Single substitutions in a minibinder designed against a Burkholderiaceae antitoxin-like protein

Target sequence: MNSSNDLNQAAIDFLNELLGKGWPDDRGIAELVGISPRSAPEQSVSLAREAGLLLGVWSEPQRRFVYPEFQFDRFGTLRPEVAELLSILPDDGDRSGWRRAFWLYSPHALLHGSLPAEVFTKDPAWVLEVAQQEFYGDPLASW

Starting binder sequence: PTKEEIMIRIYFEGRKAYQDWILLVELNGGLSPEQKAEAVRLFTKAANNFAEYEQYERDKAAQ

Backbone model:
Amino acid sequence: MNSSNDLNQAAIDFLNELLGKGWPDDRGIAELVGISPRSAPEQSVSLAREAGLLLGVWSEPQRRFVYPEFQFDRFGTLRPEVAELLSILPDDGDRSGWRRAFWLYSPHALLHGSLPAEVFTKDPAWVLEVAQQEFYGDPLASW
Amino acid sequence: PTKEEIMIRIYFEGRKAYQDWILLVELNGGLSPEQKAEAVRLFTKAANNFAEYEQYERDKAAQ
Repeated sequence: MNSSNDLNQAAIDFLNELLGKGWPDDRGIAELVGISPRSAPEQSVSLAREAGLLLGVWSEPQRRFVYPEFQFDRFGTLRPEVAELLSILPDDGDRSGWRRAFWLYSPHALLHGSLPAEVFTKDPAWVLEVAQQEFYGDPLASW
Repeated sequence: PTKEEIMIRIYFEGRKAYQDWILLVELNGGLSPEQKAEAVRLFTKAANNFAEYEQYERDKAAQ
């Protein structure tokens, strides 16, 4: 097996693993949070995503945005710390959402090897602190 | 800066390179020779930085 092909396949496999979690689309989120059908519920979800209040990732196989579940508590309420986290995580103009999702779903040494998305559901302040250290710290000033 | 602060920065740079590598591969259906070279560079930087940080953590734990 060619090592270049193995490398590319590993990246694709990571993406497909995340998409295999079955994250809801715009409609699923609208139903979860109880947005009125009369209020154009899918449009309301997409506007929140575009405003940086909610993280969506583009699913190429489904040709739609899906929404990682870490953002919602067990009652379907959007966690209030999500918008703050998204203001810290770099966007790079990538409208697919995957740069932020990859950060959230990659093990992090400063979180004792846990996924930021997993820790966020239990201790969002710790995740915010690590994100601030990683992205707001001046490498020369924050040493 | 402390050794720990330096090593944490090396770790963060590795994470950035790793995420850049995934995005490069994911956003392109087929990579040009230049993009393949960049993918190798990014993955190699990430792997080297992670290995350096892991060695630091092992050395610290063995004190």

The target is an antitoxin Xre/MbcA/ParS-like toxin-binding domain-containing protein from Burkholderiaceae, and the sequence shown may be one domain of it. The site comprises a helical surface bearing Leu7, Ala11, Phe14 and Leu15, a helical patch formed by Trp98, Arg99, Phe102 and Trp103, the loop from Ser106 to Leu110, and Gln133 and Glu134. The 63-residue binder meets it mainly through its first helix, with Phe43 and Tyr53 reaching in from the second. All structures and changes in binding described here are computed predictions, not laboratory measurements. Each mutant carries one substitution in the running best, initially the starting binder, and is compared with it.

Ile22Leu gives a much higher predicted affinity and becomes the running best. In the first helix, binder Ile22 rests against target Phe14 and Phe102. Leucine keeps both partners and also reaches target Ala11, while binder Glu26 gains contact with target Trp98. The two side chains are the same size, so the gain probably reflects shape: leucine branches farther from the backbone, which may suit both this hydrophobic pocket and the binder's helix.

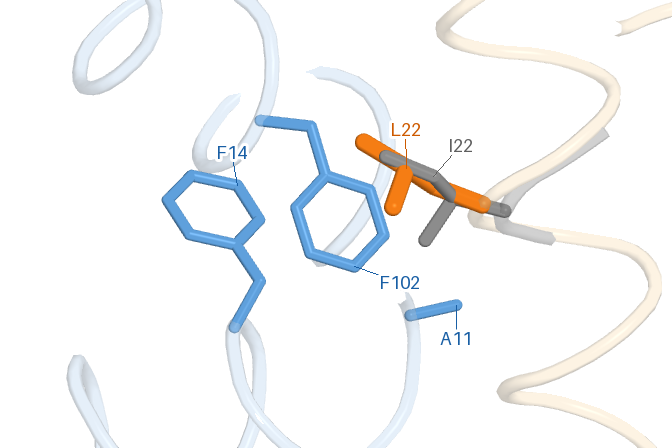
Ile22Leu is shown with the old side chain in gray, the new one in orange and target Ala11, Phe14 and Phe102 in blue. Here and below, any dashes link polar atoms that lie close in one sampled model; the description keeps to bonds found in a majority of the models.

The Val25Met mutant is predicted to bind far more weakly and is set aside. Binder Val25, a turn beyond position 22, lies against target Asn8 and Ala11. With methionine, the binder cannot be placed reliably on the target, so the new contacts are unknown. A long side chain may not fit where the helices approach closely.

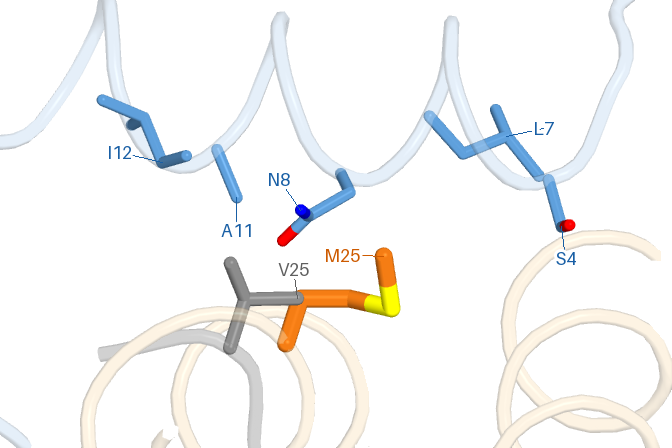
Val25Met is shown with target Ser4, Leu7, Asn8, Ala11 and Ile12.

With Phe12Ile, predicted affinity is higher, and the substitution is kept. Binder Phe12, in the first helix, touches target Leu110, Gln133 and Glu134, whereas isoleucine retains only Glu134. Meanwhile, binder Tyr11 and Tyr53 pick up contacts with target His108 and Ala109, respectively. Removing the bulky ring may let the binder settle better against the loop.

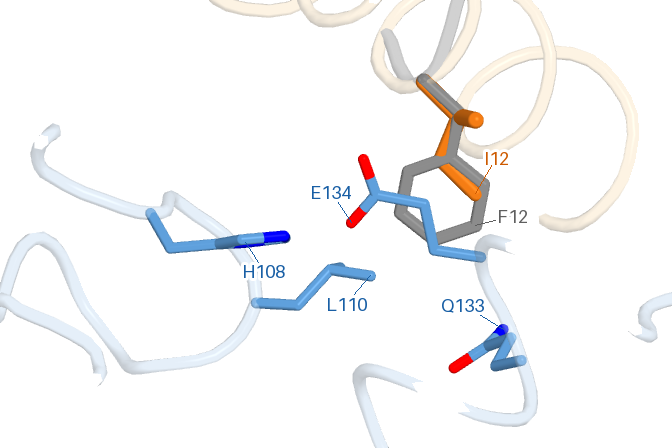
Phe12Ile is shown with target His108, Leu110, Gln133 and Glu134.

Glu13Lys leaves predicted affinity about the same and is not kept. Neither side chain at this first-helix position makes a lasting contact with the target, which probably explains why reversing the charge matters so little.

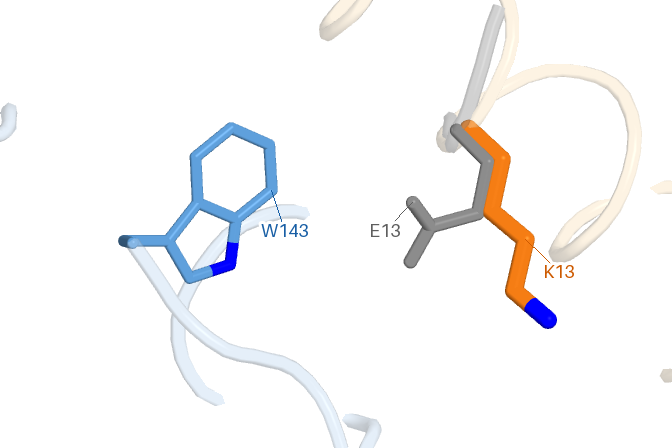
Glu13Lys is shown with target Trp143.

The Gln19Ile mutant is predicted to bind more tightly and becomes the running best. In the first helix, binder Gln19 lies against target Trp103, and isoleucine extends the contact to target Arg99 and Phe102. A nonpolar side chain plausibly suits these rings and the aliphatic stem of the arginine better than an amide does. Elsewhere, binder Arg15 gains a hydrogen bond to the backbone of target Ser106 but gives up its hydrogen bond to His108 and its salt bridge with Glu134. Binder Val40 loses contact with target Ser4.

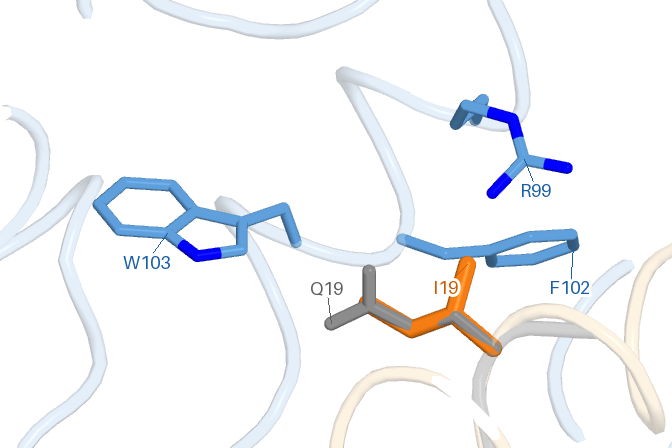
Gln19Ile is shown with target Arg99, Phe102 and Trp103.

Leu22Phe lowers predicted affinity sharply, so leucine stays. The ring retains target Ala11, Phe14 and Phe102 and adds Trp98. Binder Tyr11 reaches target Leu110, and binder Arg15 trades its bond to target Ser106 for its earlier interactions with His108 and Glu134. However, binder Leu23 loses target Phe102, and binder Val25 loses target Ile12. The ring is probably too large for the pocket and makes its contacts at the expense of its neighbors' fit.

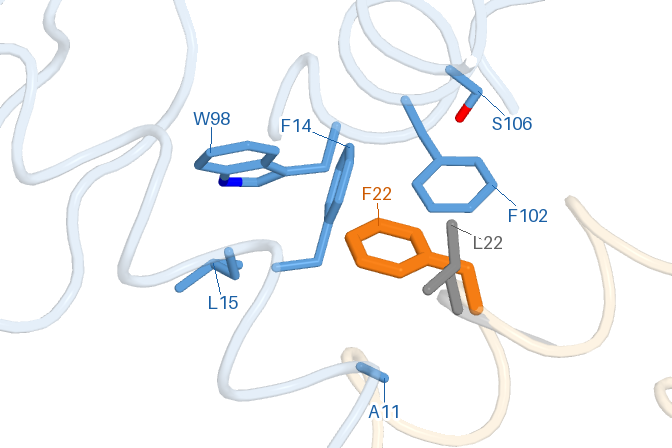
Leu22Phe is shown with target Ala11, Phe14, Trp98 and Phe102.

For Phe43Leu, predicted affinity is essentially unchanged, and the running best stands. Both side chains reach from the binder's second helix to target Leu7, suggesting that this contact does not need an aromatic ring.

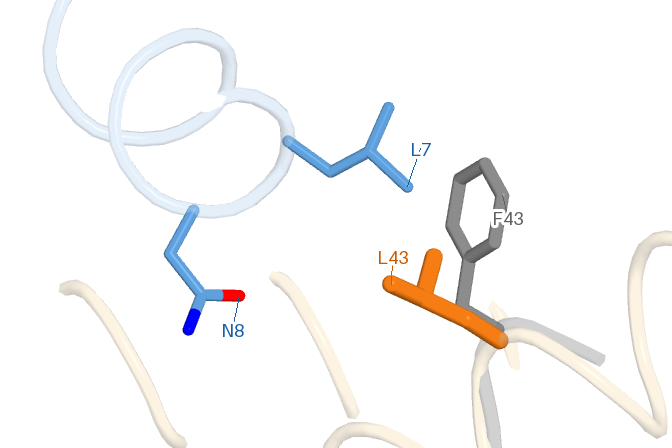
Phe43Leu is shown with target Leu7 and Asn8.

The Ile8Gln mutant is predicted to bind about as tightly as the running best and is not adopted. Glutamine, early in the first helix, preserves the contact with target Leu110 and adds a hydrogen bond to target Gln133. Binder Ile12 also comes to touch Leu110. The new bond may do little more than replace those that the amides would otherwise make with water.

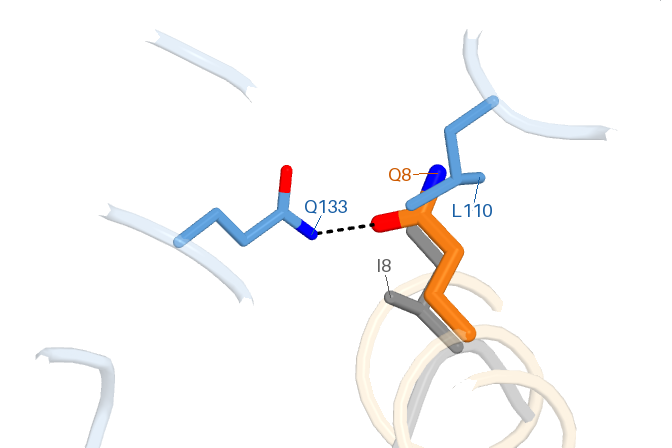
Ile8Gln is shown with target Leu110 and Gln133.

Arg9Gln has little effect on predicted affinity, and arginine is retained. From the first helix, binder Arg9 donates a hydrogen bond to the backbone of target Gln133 in the running best, whereas glutamine only grazes target Leu140. That bond therefore appears to contribute little.

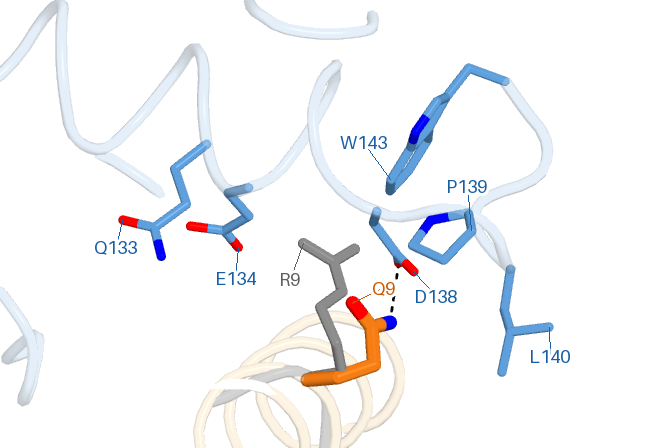
Arg9Gln is shown with target Gln133, Glu134 and Leu140.

With Phe43Val, predicted affinity stays level, and the substitution is not carried forward. Valine still meets target Leu7, so even a much smaller nonpolar side chain seems adequate at this second-helix position.

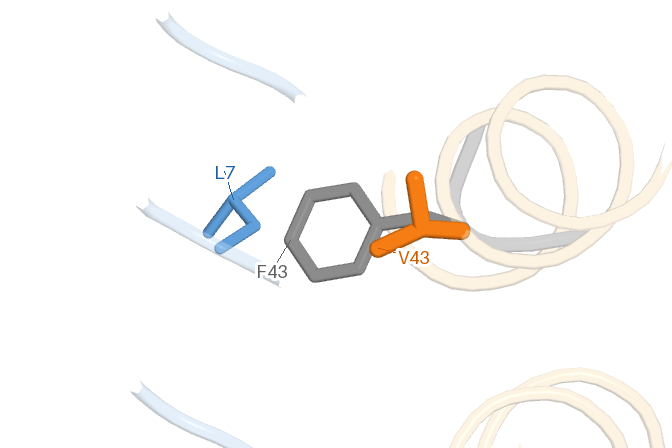
Phe43Val is shown with target Leu7.

The Tyr11His mutant is predicted to bind more weakly and is dropped. Binder Tyr11, in the first helix, lies along target His108 and Ala109 and forms a hydrogen bond to the Ala109 backbone. Histidine keeps both interactions with Ala109 but loses His108. New contacts of binder Pro1 with target Trp143 and binder Trp21 with target Ala10 do not compensate. The larger tyrosine ring probably matters for covering the loop, beyond any hydrogen bond it supplies.

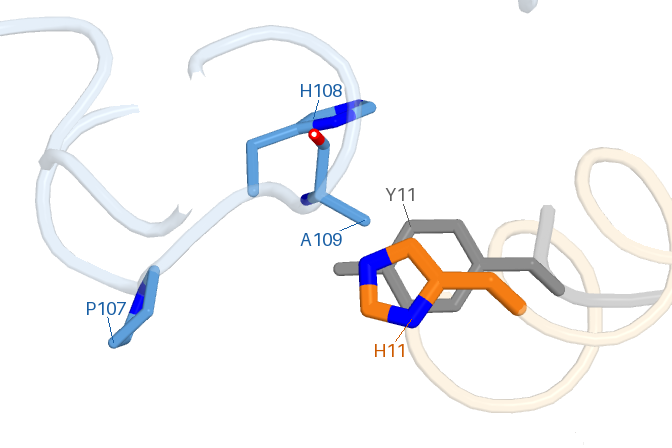
Tyr11His is shown with target Pro107, His108 and Ala109.

Asp20Trp gives a lower predicted affinity, and aspartate remains. Binder Asp20, in the first helix, forms a salt bridge with target Arg99, which tryptophan merely brushes. Binder Lys16 and Val40 gain contacts with target Phe135 and Ser4, respectively, but these apparently do not repay the loss of the charge pair. The bulk of tryptophan may also play a part.

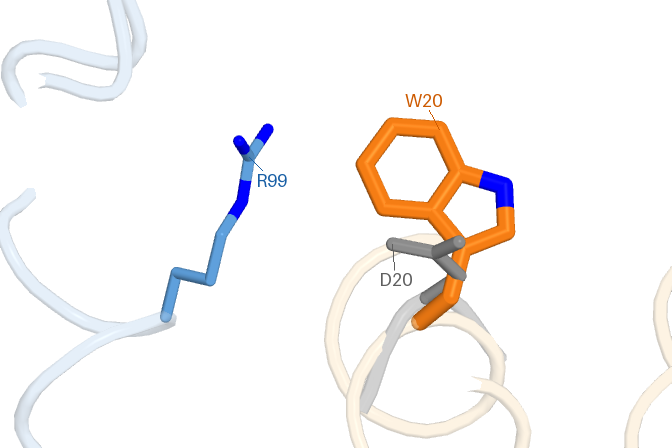
Asp20Trp is shown with target Arg99.

Arg9His makes no appreciable difference to predicted affinity and is not kept. Histidine exchanges the hydrogen bond to the backbone of target Gln133 for one to target Asp138 and rests against target Leu140, while binder Lys16 gains target Phe135. Arginine, glutamine and histidine fare alike despite different contacts, which suggests that position 9 is peripheral.

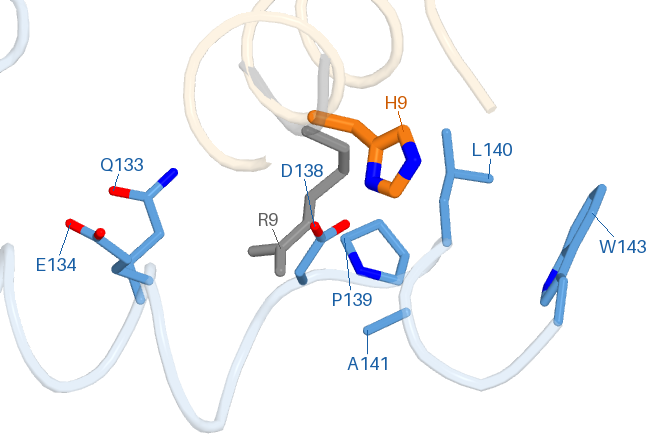
Arg9His is shown with target Gln133, Asp138 and Leu140.

For Glu26Ala, predicted affinity is higher, and the mutant becomes the running best. Binder Glu26, late in the first helix, forms a hydrogen bond to the backbone of target Ile12 and lies against target Ile12, Leu15 and Phe102. Alanine sits against target Ala11 and Leu15. Binder Leu27 now reaches target Leu15 and Trp98, although binder Val25 loses target Ile12. A methyl group probably avoids the cost of placing a carboxylate on a hydrophobic surface and may let the neighboring leucine approach.

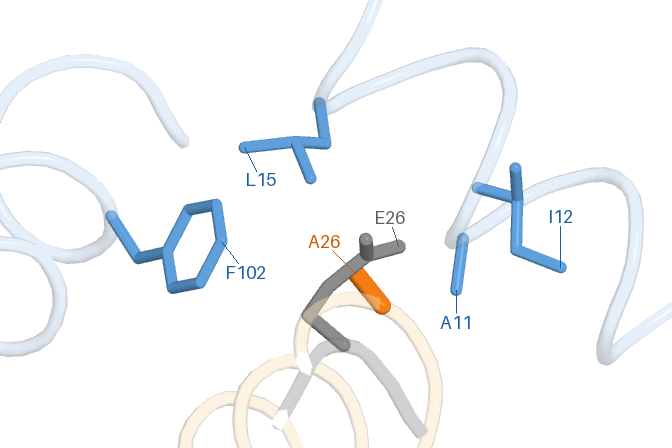
Glu26Ala is shown with target Ala11, Ile12, Leu15 and Phe102.

The Phe43Met mutant has much the same predicted affinity as the running best, which keeps phenylalanine. Methionine loses target Leu7 and finds no consistent partner, so the contact at position 43 appears dispensable.

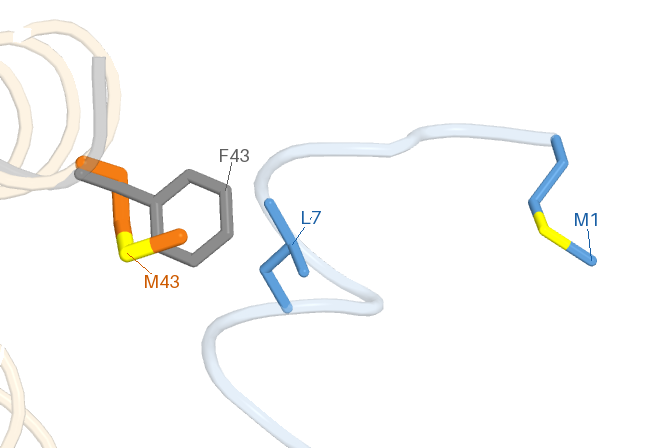
Phe43Met is shown with target Met1 and Leu7.

Leu23Val leaves predicted affinity about where it was and is not adopted. Binder Leu23, in the first helix, touches target Trp98, Arg99 and Phe102. The shorter valine loses Trp98, while binder Leu27 gains target Phe102, which may offset the loss.

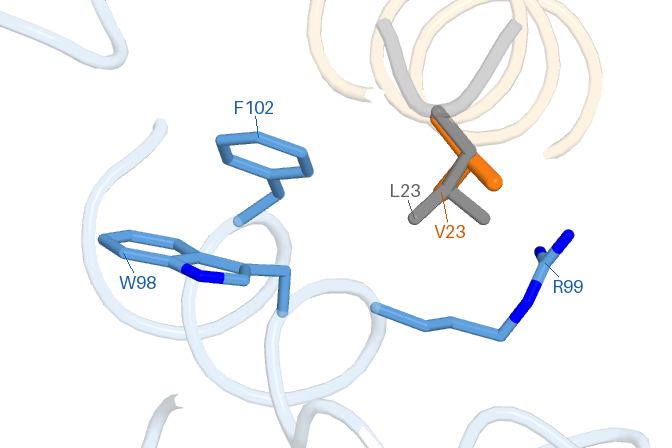
Leu23Val is shown with target Trp98, Arg99 and Phe102.

The best design of the series combines Phe12Ile, Gln19Ile, Ile22Leu and Glu26Ala. It is predicted to bind far more tightly than the starting binder, and its interface is modelled with confidence.

Best design sequence: PTKEEIMIRIYIEGRKAYIDWLLLVALNGGLSPEQKAEAVRLFTKAANNFAEYEQYERDKAAQ

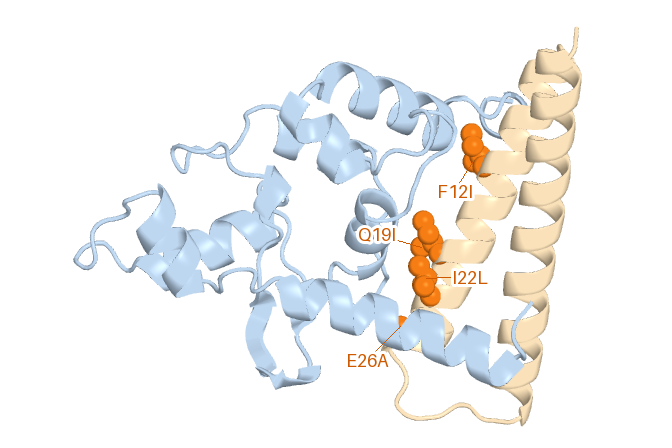
The whole final complex is shown with the target in pale blue, the binder in pale orange and the side chains that differ from the start as orange spheres.

Against this target, the predictions favor a binder helix with nonpolar side chains of modest size facing the hydrophobic surface around target Ala11, Phe14, Leu15, Trp98, Phe102 and Trp103. On the binder, they prefer isoleucine to glutamine at position 19, leucine to isoleucine or phenylalanine at 22, valine to methionine at 25 and alanine to glutamate at 26, and they accept leucine or valine at 23. Around this core, they favor binder Tyr11 against the target loop, isoleucine over phenylalanine at position 12, and binder Asp20 opposite target Arg99. Binder Arg15, Trp21, Leu27 and Tyr53 also contact the target, but no mutant tests them, and positions 8, 9, 13 and 43 tolerate the substitutions tried. The predictions argue against added bulk at 22 or 25, polar or charged side chains at 19 or 26, a smaller ring at 11 and exchanging the acid at 20 for a large aromatic residue.